# Substitutions in a nanobody against a DUF2795 domain-containing protein

The starting design is a 121-residue nanobody modelled against a largely helical face of a DUF2795 domain-containing protein from Pseudonocardiaceae. All structures and outcomes here are computed predictions, unverified by measurement.

Target sequence: MVSVVINVDSMAGAVPVTRFEILDAVEGAFVRRPVTKSELLESARDAGARVELLATLNRLRDRRFSNARDLWADLEDVPVDR

Starting design: QVQLVESGGGSVQAGGSLRLSCAASGVLDDNTAMGWFRQAPGKQREFVAAILVGTGFLYYADSVKGRFTITRDNAKNTMYLQMDSLKPEDTAVYYCNALSVGYGMRVDDYWGQGTQVTVSS

Co-folded model of the target and the binder:
């Protein structure tokens, strides 16, 4: 018997990134405002965010963000919840 | 299309060092994360380290912090994993990975064929 194992351990098979997950990962960064893209990435990394979330944050424009709501202008396609 | 070619795997004694290379052919956008995963026999594949192409941002699994260093040569479109202070539990097949999360949450996910790393006691 020959089995073909298709590797589905890709990032595409993981739970989708949501706005809730992003907020949870970066809420600490907004204690000091405005925040930069680098500071958001650092906050998410320090919170233990998965690579898919970091790659999603990497889509942010390199600008200053005054509050968490400002993120969605750059990440409009990210669903609010699962 | 992106193709990933790993090299540099092999066998070493505990405490030794190895350097893995991953050459990417094709276009990588700035939203790409390049990184390494590993899979030991009988275990699930696990994250090791990543670098975000656009920013150079680095991310390491706790189990390798301080021992492994990921770097990227932009001109050669090649990523490296320097592995120092190797332990028997680092024994695994190491896979190069490139991940891009595009508009509409579309994920492009590319994998190399893997390279064996064996660390003997």
């Amino acid at each position: 018997m020959v089995s073909v194992v298709i590797n589905v351990d890709s990032m595409a098979g993981a739970v989708p990134v949501t706005r809730f997950e992003i907020l949870d990962a970066v809420e600490g960064a907004f204690v000091r405002r405005p925040v930069t893209k680098s500071e958001l990435l650092e906050s998410a990394r320090d919170a233990g965010a998965r690579v898919e979330l970091l790659a999603t944050l990497n889509r942010l424009r390199d600008r200053r963000f005054s509050n968490a709501r400002d993120l969605w202008a750059d990440l409009e396609d990210v669903p609010v919840d699962r | 299309q992106v193709q990933l070619v790993e090299s540099g795997g092999g066998s070493v004694q505990a405490g030794g060092s190895l350097r893995l290379s991953c050459a990417a052919s094709g276009v990588l956008d700035d939203n790409t994360a390049m990184g390494w995963f590993r899979q030991a026999p009988g275990k699930q594949r696990e994250f090791v380290a990543a670098i975000l192409v656009g920013t150079g941002f680095l991310y390491y699994a706790d189990s390798v912090k301080g021992r492994f260093t990921i770097t990227r040569d932009n001109a050669k479109n090649t990523m490296y994993l320097q592995m120092d202070s190797l332990k028997p539990e680092d024994t695994a097949v190491y896979y190069c990975n490139a991940l891009s999360v595009g508009y509409g949450m579309r994920v492009d996910d590319y994998w190399g064929q893997g390279t064996q790393v064996t660390v003997s006691s």

Numbering is sequential along each chain and follows no antibody scheme. In the binder's CDR2, Leu52, Phe57 and Tyr59 cover a patch that includes target Leu41, Arg45 and Leu54. Framework Phe47 rests on target Val51, and CDR1 meets target Asn58 and Arg59. CDR3 runs across target Glu52, Ala55 and Thr56 to a loop, where its backbone hydrogen-bonds to target Asp77. Each mutant is compared with the reference, the best design so far, which at first is this one.

1. Here F57V and D109P are examined together, and predicted binding is diminished. In the reference, binder Phe57 lies across target Leu41, Glu42 and Arg45, while binder Asp109 only grazes target Met11 and Ala12. The mutant cannot be placed reliably, so its contacts are unknown. Valine may be too short to replace the ring, or proline may distort CDR3.

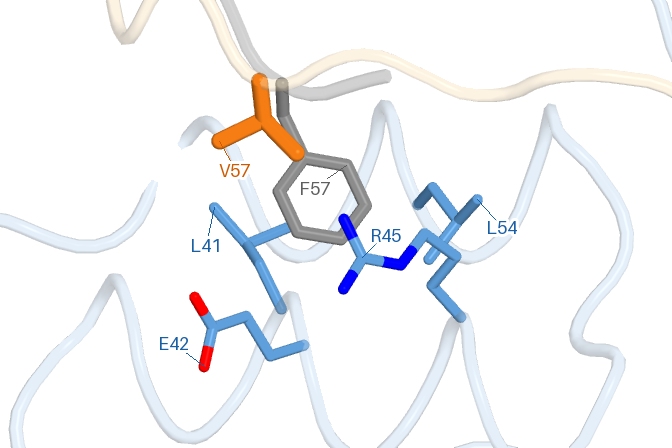
F57V beside target Leu41, Glu42, Arg45 and Leu54, with the old side chain gray, the new one orange and target residues blue. Each close-up shows one of several predicted models, with close polar atoms joined by dashes; a bond that most other predictions lack is treated as absent in the text.

2. The modelled interaction of the G54Y, G102L mutant loses strength against the reference. Both binder glycines sit at the edge of contact, Gly54 by target Asn58 and Gly102 by target Arg59 and Asp77. No dependable pose emerges once they are replaced. Glycine permits backbone shapes that other residues resist, so either bulky replacement could strain or crowd its loop.

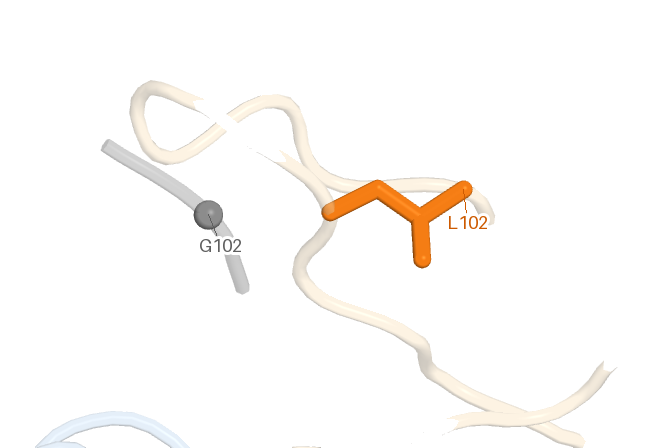
G102L, with the mutant laid onto the reference pose and no target residue near enough to draw.

3. Versus the reference, Y59L with M105N is predicted to bind about equally well. Binder Tyr59 touches target Arg45, Ala49, Val51 and Leu54 and hydrogen-bonds to the target backbone at Gly48 and Ala49, whereas leucine keeps only Leu54. Binder Met105 lies on target Thr56, Asp77 and Val78, whereas asparagine meets target Pro16 and bonds to the backbone of Val17. The new contacts may offset the lost ones. Neither substitution is kept.

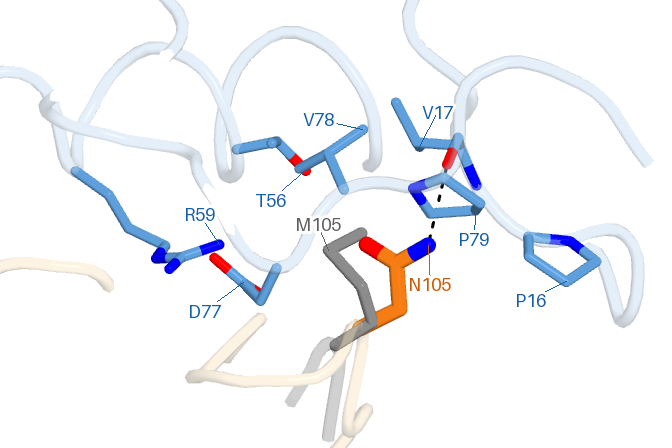
M105N among target Pro16, Val17, Thr56, Arg59, Asp77, Val78 and Pro79.

4. Here L52I and D109N are examined, and computed binding is essentially unaffected. Binder Leu52 touches target Leu41, Leu54 and Asn58, while isoleucine, which branches closer to the backbone, reaches only Asn58. Binder residue 109 stays peripheral, brushing target Ser10 instead of Met11 and Ala12. These conservative changes seem tolerated, and the reference stands.

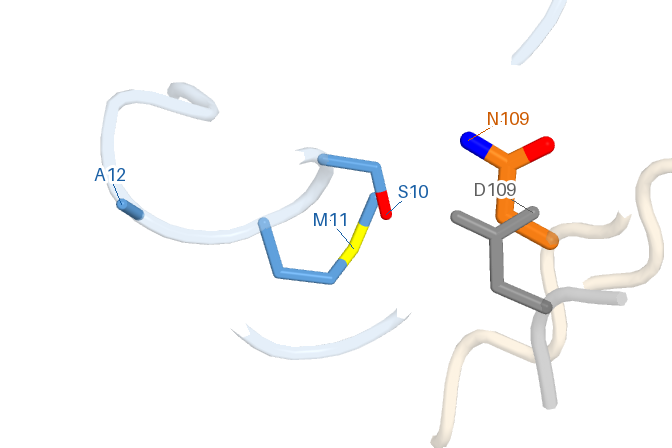
D109N near target Ser10, Met11 and Ala12.

5. The interaction made by the N31F, Y59D, V101W mutant is predicted to lose strength. In the reference, binder Asn31 rests on target Arg59, binder Val101 on target Ala55, and binder Tyr59 on the patch around target Val51 and Leu54. The mutant's placement is uncertain. Aspartate would bring a charge to that nonpolar patch, and either new ring might be too large, but these causes cannot be separated.

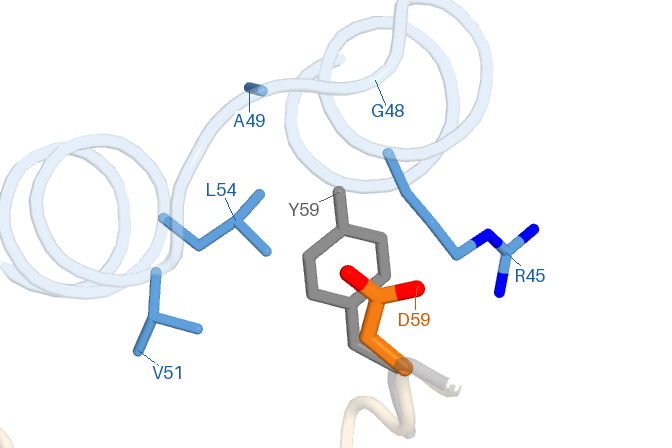
Y59D laid onto the reference pose, with target Arg45, Gly48, Ala49, Val51 and Leu54.

6. Versus the reference, the combination of L52S, L99Y and D109F is expected to bind far worse, and it has no well-defined position on the target. Serine removes much of the nonpolar surface that binder Leu52 offers target Leu41 and Leu54. Tyrosine may not fit where binder Leu99 meets target Met11, Val51 and Glu52, especially with another ring at binder position 109, also near target Met11.

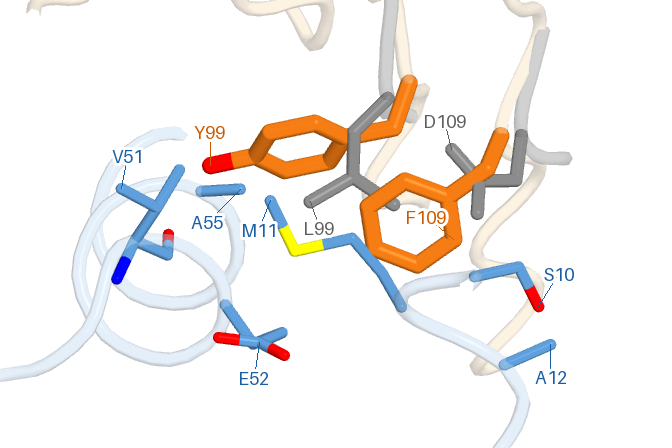
L99Y and D109F laid onto the reference pose, with target Ser10, Met11, Ala12, Val51, Glu52 and Ala55.

7. Here T55N and Y103F are examined, and predicted binding is greatly enhanced. Binder Thr55 only skims target Lys37, Leu41 and Asn58, but asparagine hydrogen-bonds to Asn58, a natural pairing of amides that can each donate and accept. Binder Tyr103 lies against target Asp77, which phenylalanine hardly reaches. Elsewhere, binder Asn97 and Leu99 gain contact with target Met11 and Ala12 respectively. The new bond is a plausible cause, though this pair alone cannot establish it. The mutant becomes the reference.

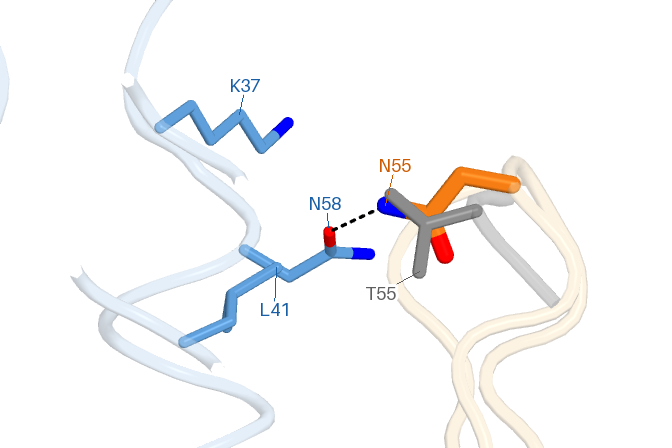
T55N with target Lys37, Leu41 and Asn58.

8. The modelled interaction of the L52I, G54D, Y59H mutant gains strength over the reference. Binder Asp54 hydrogen-bonds to target Asn58, where glycine had no lasting contact, and binder Asn31 leaves target Arg59 to bond to Asn58 too. Binder Ile52 keeps target Asn58 but releases Leu41. Binder His59 gives up target Val51 while retaining Arg45, Leu54 and the backbone bond to Ala49. Binder Phe57 gains target Leu54, and packing against target Met11 is lost. The richer polar network may outweigh the losses. All three substitutions are carried forward.

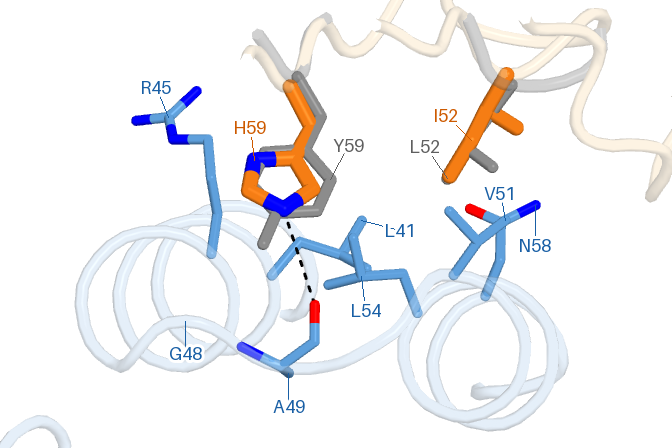
Y59H and L52I with target Leu41, Arg45, Gly48, Ala49, Val51, Leu54 and Asn58.

9. Versus the reference, I52G with H59F is predicted to bind far worse. The nanobody takes a different pose, in which binder Gly52 has no stable partner and binder Phe59 lies on target Asp9. Glycine removes the side chain that rested on target Asn58, and phenylalanine cannot make histidine's hydrogen bond to target Ala49. Either loss could unseat CDR2.

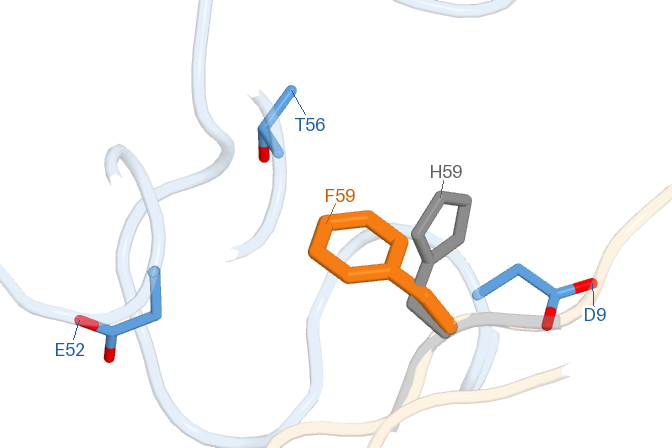
H59F with target Asp9, Glu52 and Thr56, the reference binder laid onto the new pose.

10. Here N55K and F57D are examined, and computed binding is sharply diminished. Binder residue 55 loses its bond to target Asn58, and binder residue 57 leaves target Leu41, Glu42, Arg45 and Leu54. In a different pose, the lysine forms a salt bridge with target Glu52, while the aspartate puts a like charge near that same residue. The salt bridge apparently cannot repay what is lost.

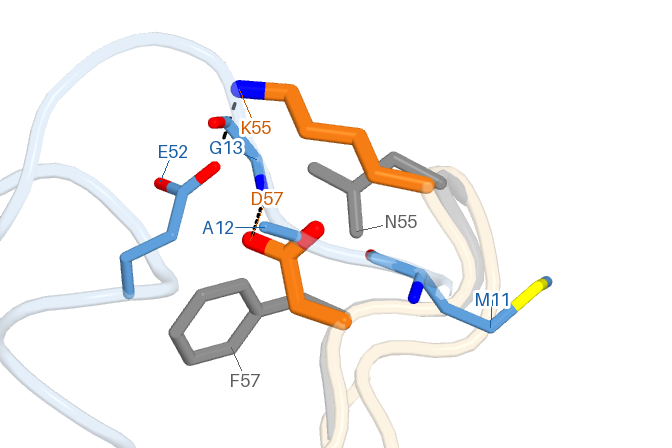
F57D and N55K with target Met11, Ala12, Gly13 and Glu52, the reference binder laid onto the new pose.

11. The interaction made by the F103Y mutant is predicted to keep about the strength of the reference. Binder Phe103 only brushes target Arg59 and Asp77, and tyrosine restores closer contact with Asp77 to no evident benefit. The hydroxyl seems to matter little, which points to T55N as the likelier source of the gain in mutant 7. The reference keeps Phe103.

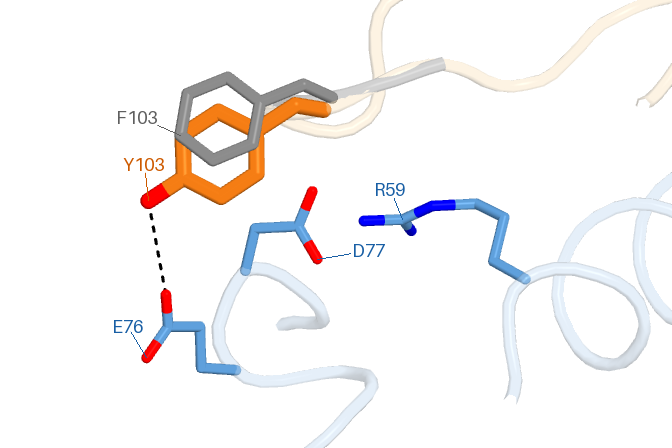
F103Y beside target Arg59, Glu76 and Asp77.

12. Versus the reference, M105L is expected to bind worse. Leucine keeps the backbone hydrogen bond to target Asp77 but exchanges methionine's packing against target Thr56, Asp77 and Val78 for contact with Pro79. Binder Phe103 settles onto target Asp77 without making up the difference. Methionine's flexible, unbranched chain probably fits between helix and loop better than a forked one, and it stays.

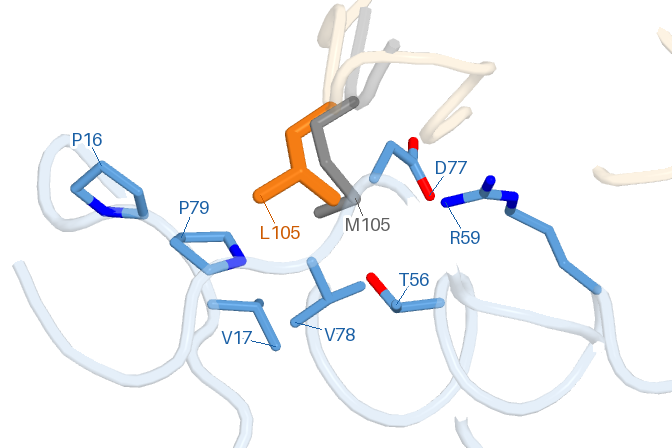
M105L among target Pro16, Val17, Thr56, Arg59, Asp77, Val78 and Pro79.

13. Here A33V is examined, and predicted binding is enhanced. Binder Ala33 in CDR1 scarcely reaches target Val51, whereas valine presses against both Val51 and Ala55. Binder Phe37 also gains target Val51 and binder Ile52 gains target Leu41, although binder Phe57 loses target Leu54. The added methyl groups appear to fill a small gap over the nonpolar face of the helix. This mutant becomes the reference.

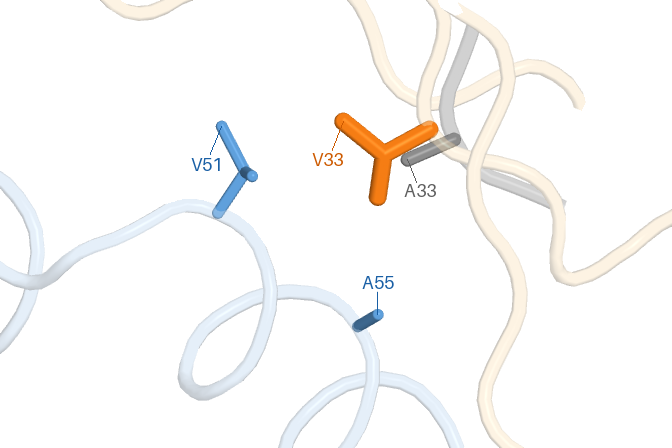
A33V with target Val51 and Ala55.

14. The modelled interaction of the L99T mutant loses strength against the reference. Binder Leu99 leans on target Glu52, while the shorter, more polar threonine only grazes target Val51. The pose shifts, bringing binder Val101 onto target Glu52, Thr56 and Arg59. Meanwhile binder Phe37 loses target Val51, binder Met105 loses target Thr56, and binder Gly104 loses its bond to target Asp77. Leucine's bulk may therefore help position the rest of CDR3.

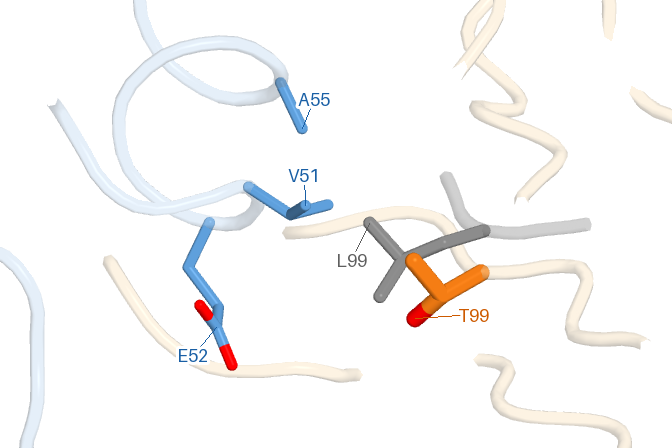
L99T with target Val51, Glu52 and Ala55.

15. Versus the reference, the combination of D54S, H59Q and F103Q is predicted to bind about equally well, but in a different pose. Binder Ser54 lacks aspartate's bond to target Asn58, and binder Gln103 loses even the ring's light contacts. Binder residue 59 moves from target Arg45 and Leu54 to a hydrogen bond with Thr56. The contacts do not readily explain the even result, and the reference is unchanged.

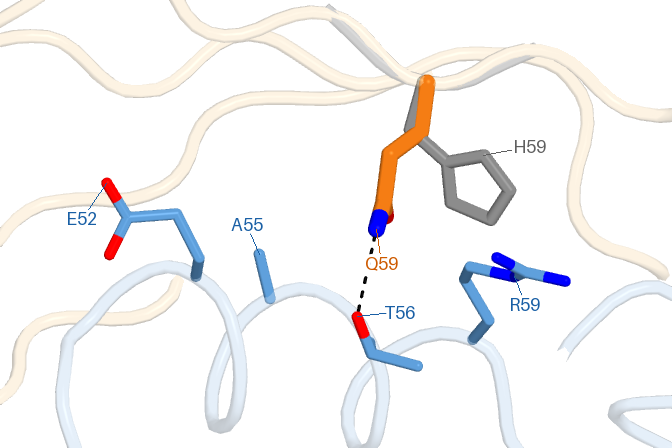
H59Q with target Glu52, Ala55, Thr56 and Arg59, the reference binder laid onto the new pose.

16. Here V101H, M105A and Y110W are examined. Expected binding is greatly diminished, and no reliable arrangement of the complex results. Histidine may be too large and polar where binder Val101 meets target Ala55, and alanine is unlikely to span target Thr56, Asp77 and Val78 as binder Met105 does. Binder Tyr110 has no regular target contact, though replacing it could affect the loop indirectly.

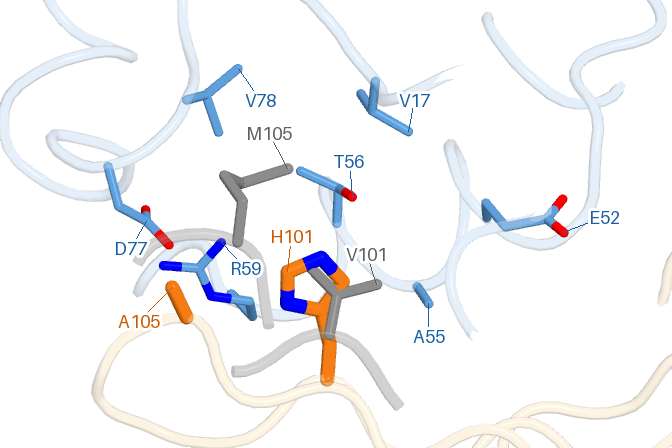
M105A and V101H with target Val17, Glu52, Ala55, Thr56, Arg59, Asp77 and Val78.

17. The interaction made by the N55L mutant is predicted to lose a great deal of strength. Leucine resembles asparagine in size but cannot hydrogen-bond through its side chain, and it leaves target Asn58 for Lys37. Binder Asp54 also loses its bond to target Asn58, while binder Val101 gains target Arg59. This single substitution suggests that binder Asn55 both holds the target and steadies its neighbour.

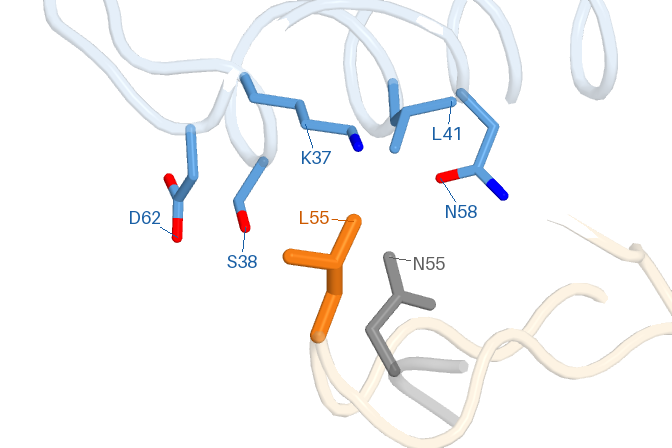
N55L with target Lys37, Ser38, Leu41, Asn58 and Asp62.

The best design overall is mutant 13, which carries A33V, L52I, G54D, T55N, Y59H and Y103F. It is predicted to bind far better than the starting design, and its interface is modelled with confidence.

Final design: QVQLVESGGGSVQAGGSLRLSCAASGVLDDNTVMGWFRQAPGKQREFVAAIIVDNGFLHYADSVKGRFTITRDNAKNTMYLQMDSLKPEDTAVYYCNALSVGFGMRVDDYWGQGTQVTVSS

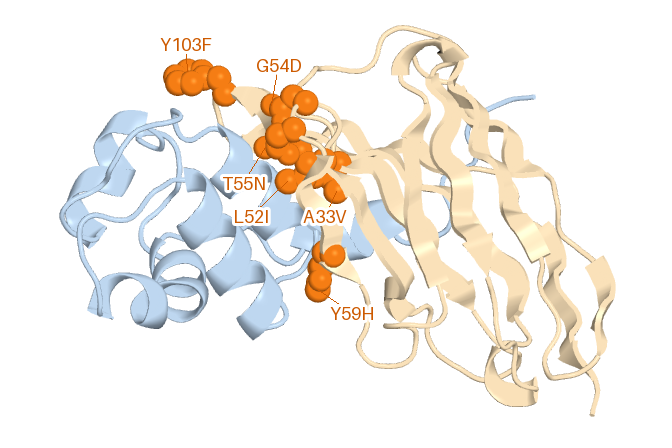
The whole final complex, with the target pale blue, the binder pale orange and the side chains that differ from the start as orange spheres.

The predictions favor a binder that surrounds target Asn58 with short hydrogen-bonding side chains. Binder Asn31, Asp54 and Asn55 do this, with the clearest evidence for Asn55. Along the same helix they favor closely fitted nonpolar groups: binder Val33 and Val101 over target Ala55, binder Val33, Phe37 and Phe47 around target Val51, and binder Leu99 against target Glu52. At the target's Asp77 loop, the backbone of binder Gly104 and Met105 supplies hydrogen bonds, and methionine is preferred to leucine, although asparagine is tolerated alongside Y59L.

Mutants with several substitutions suggest, less firmly, keeping an aromatic ring at binder position 57 over target Leu41, Glu42 and Arg45, and leucine or isoleucine at binder position 52. Binder position 103 accepts phenylalanine or tyrosine, and position 59 admits several residues, depending on the accompanying changes. The predictions argue most directly against leucine at binder positions 55 and 105 and threonine at 99. They also disfavor combinations that sharply shrink binder residues 52 or 57, or put bulky rings at 99 or 101.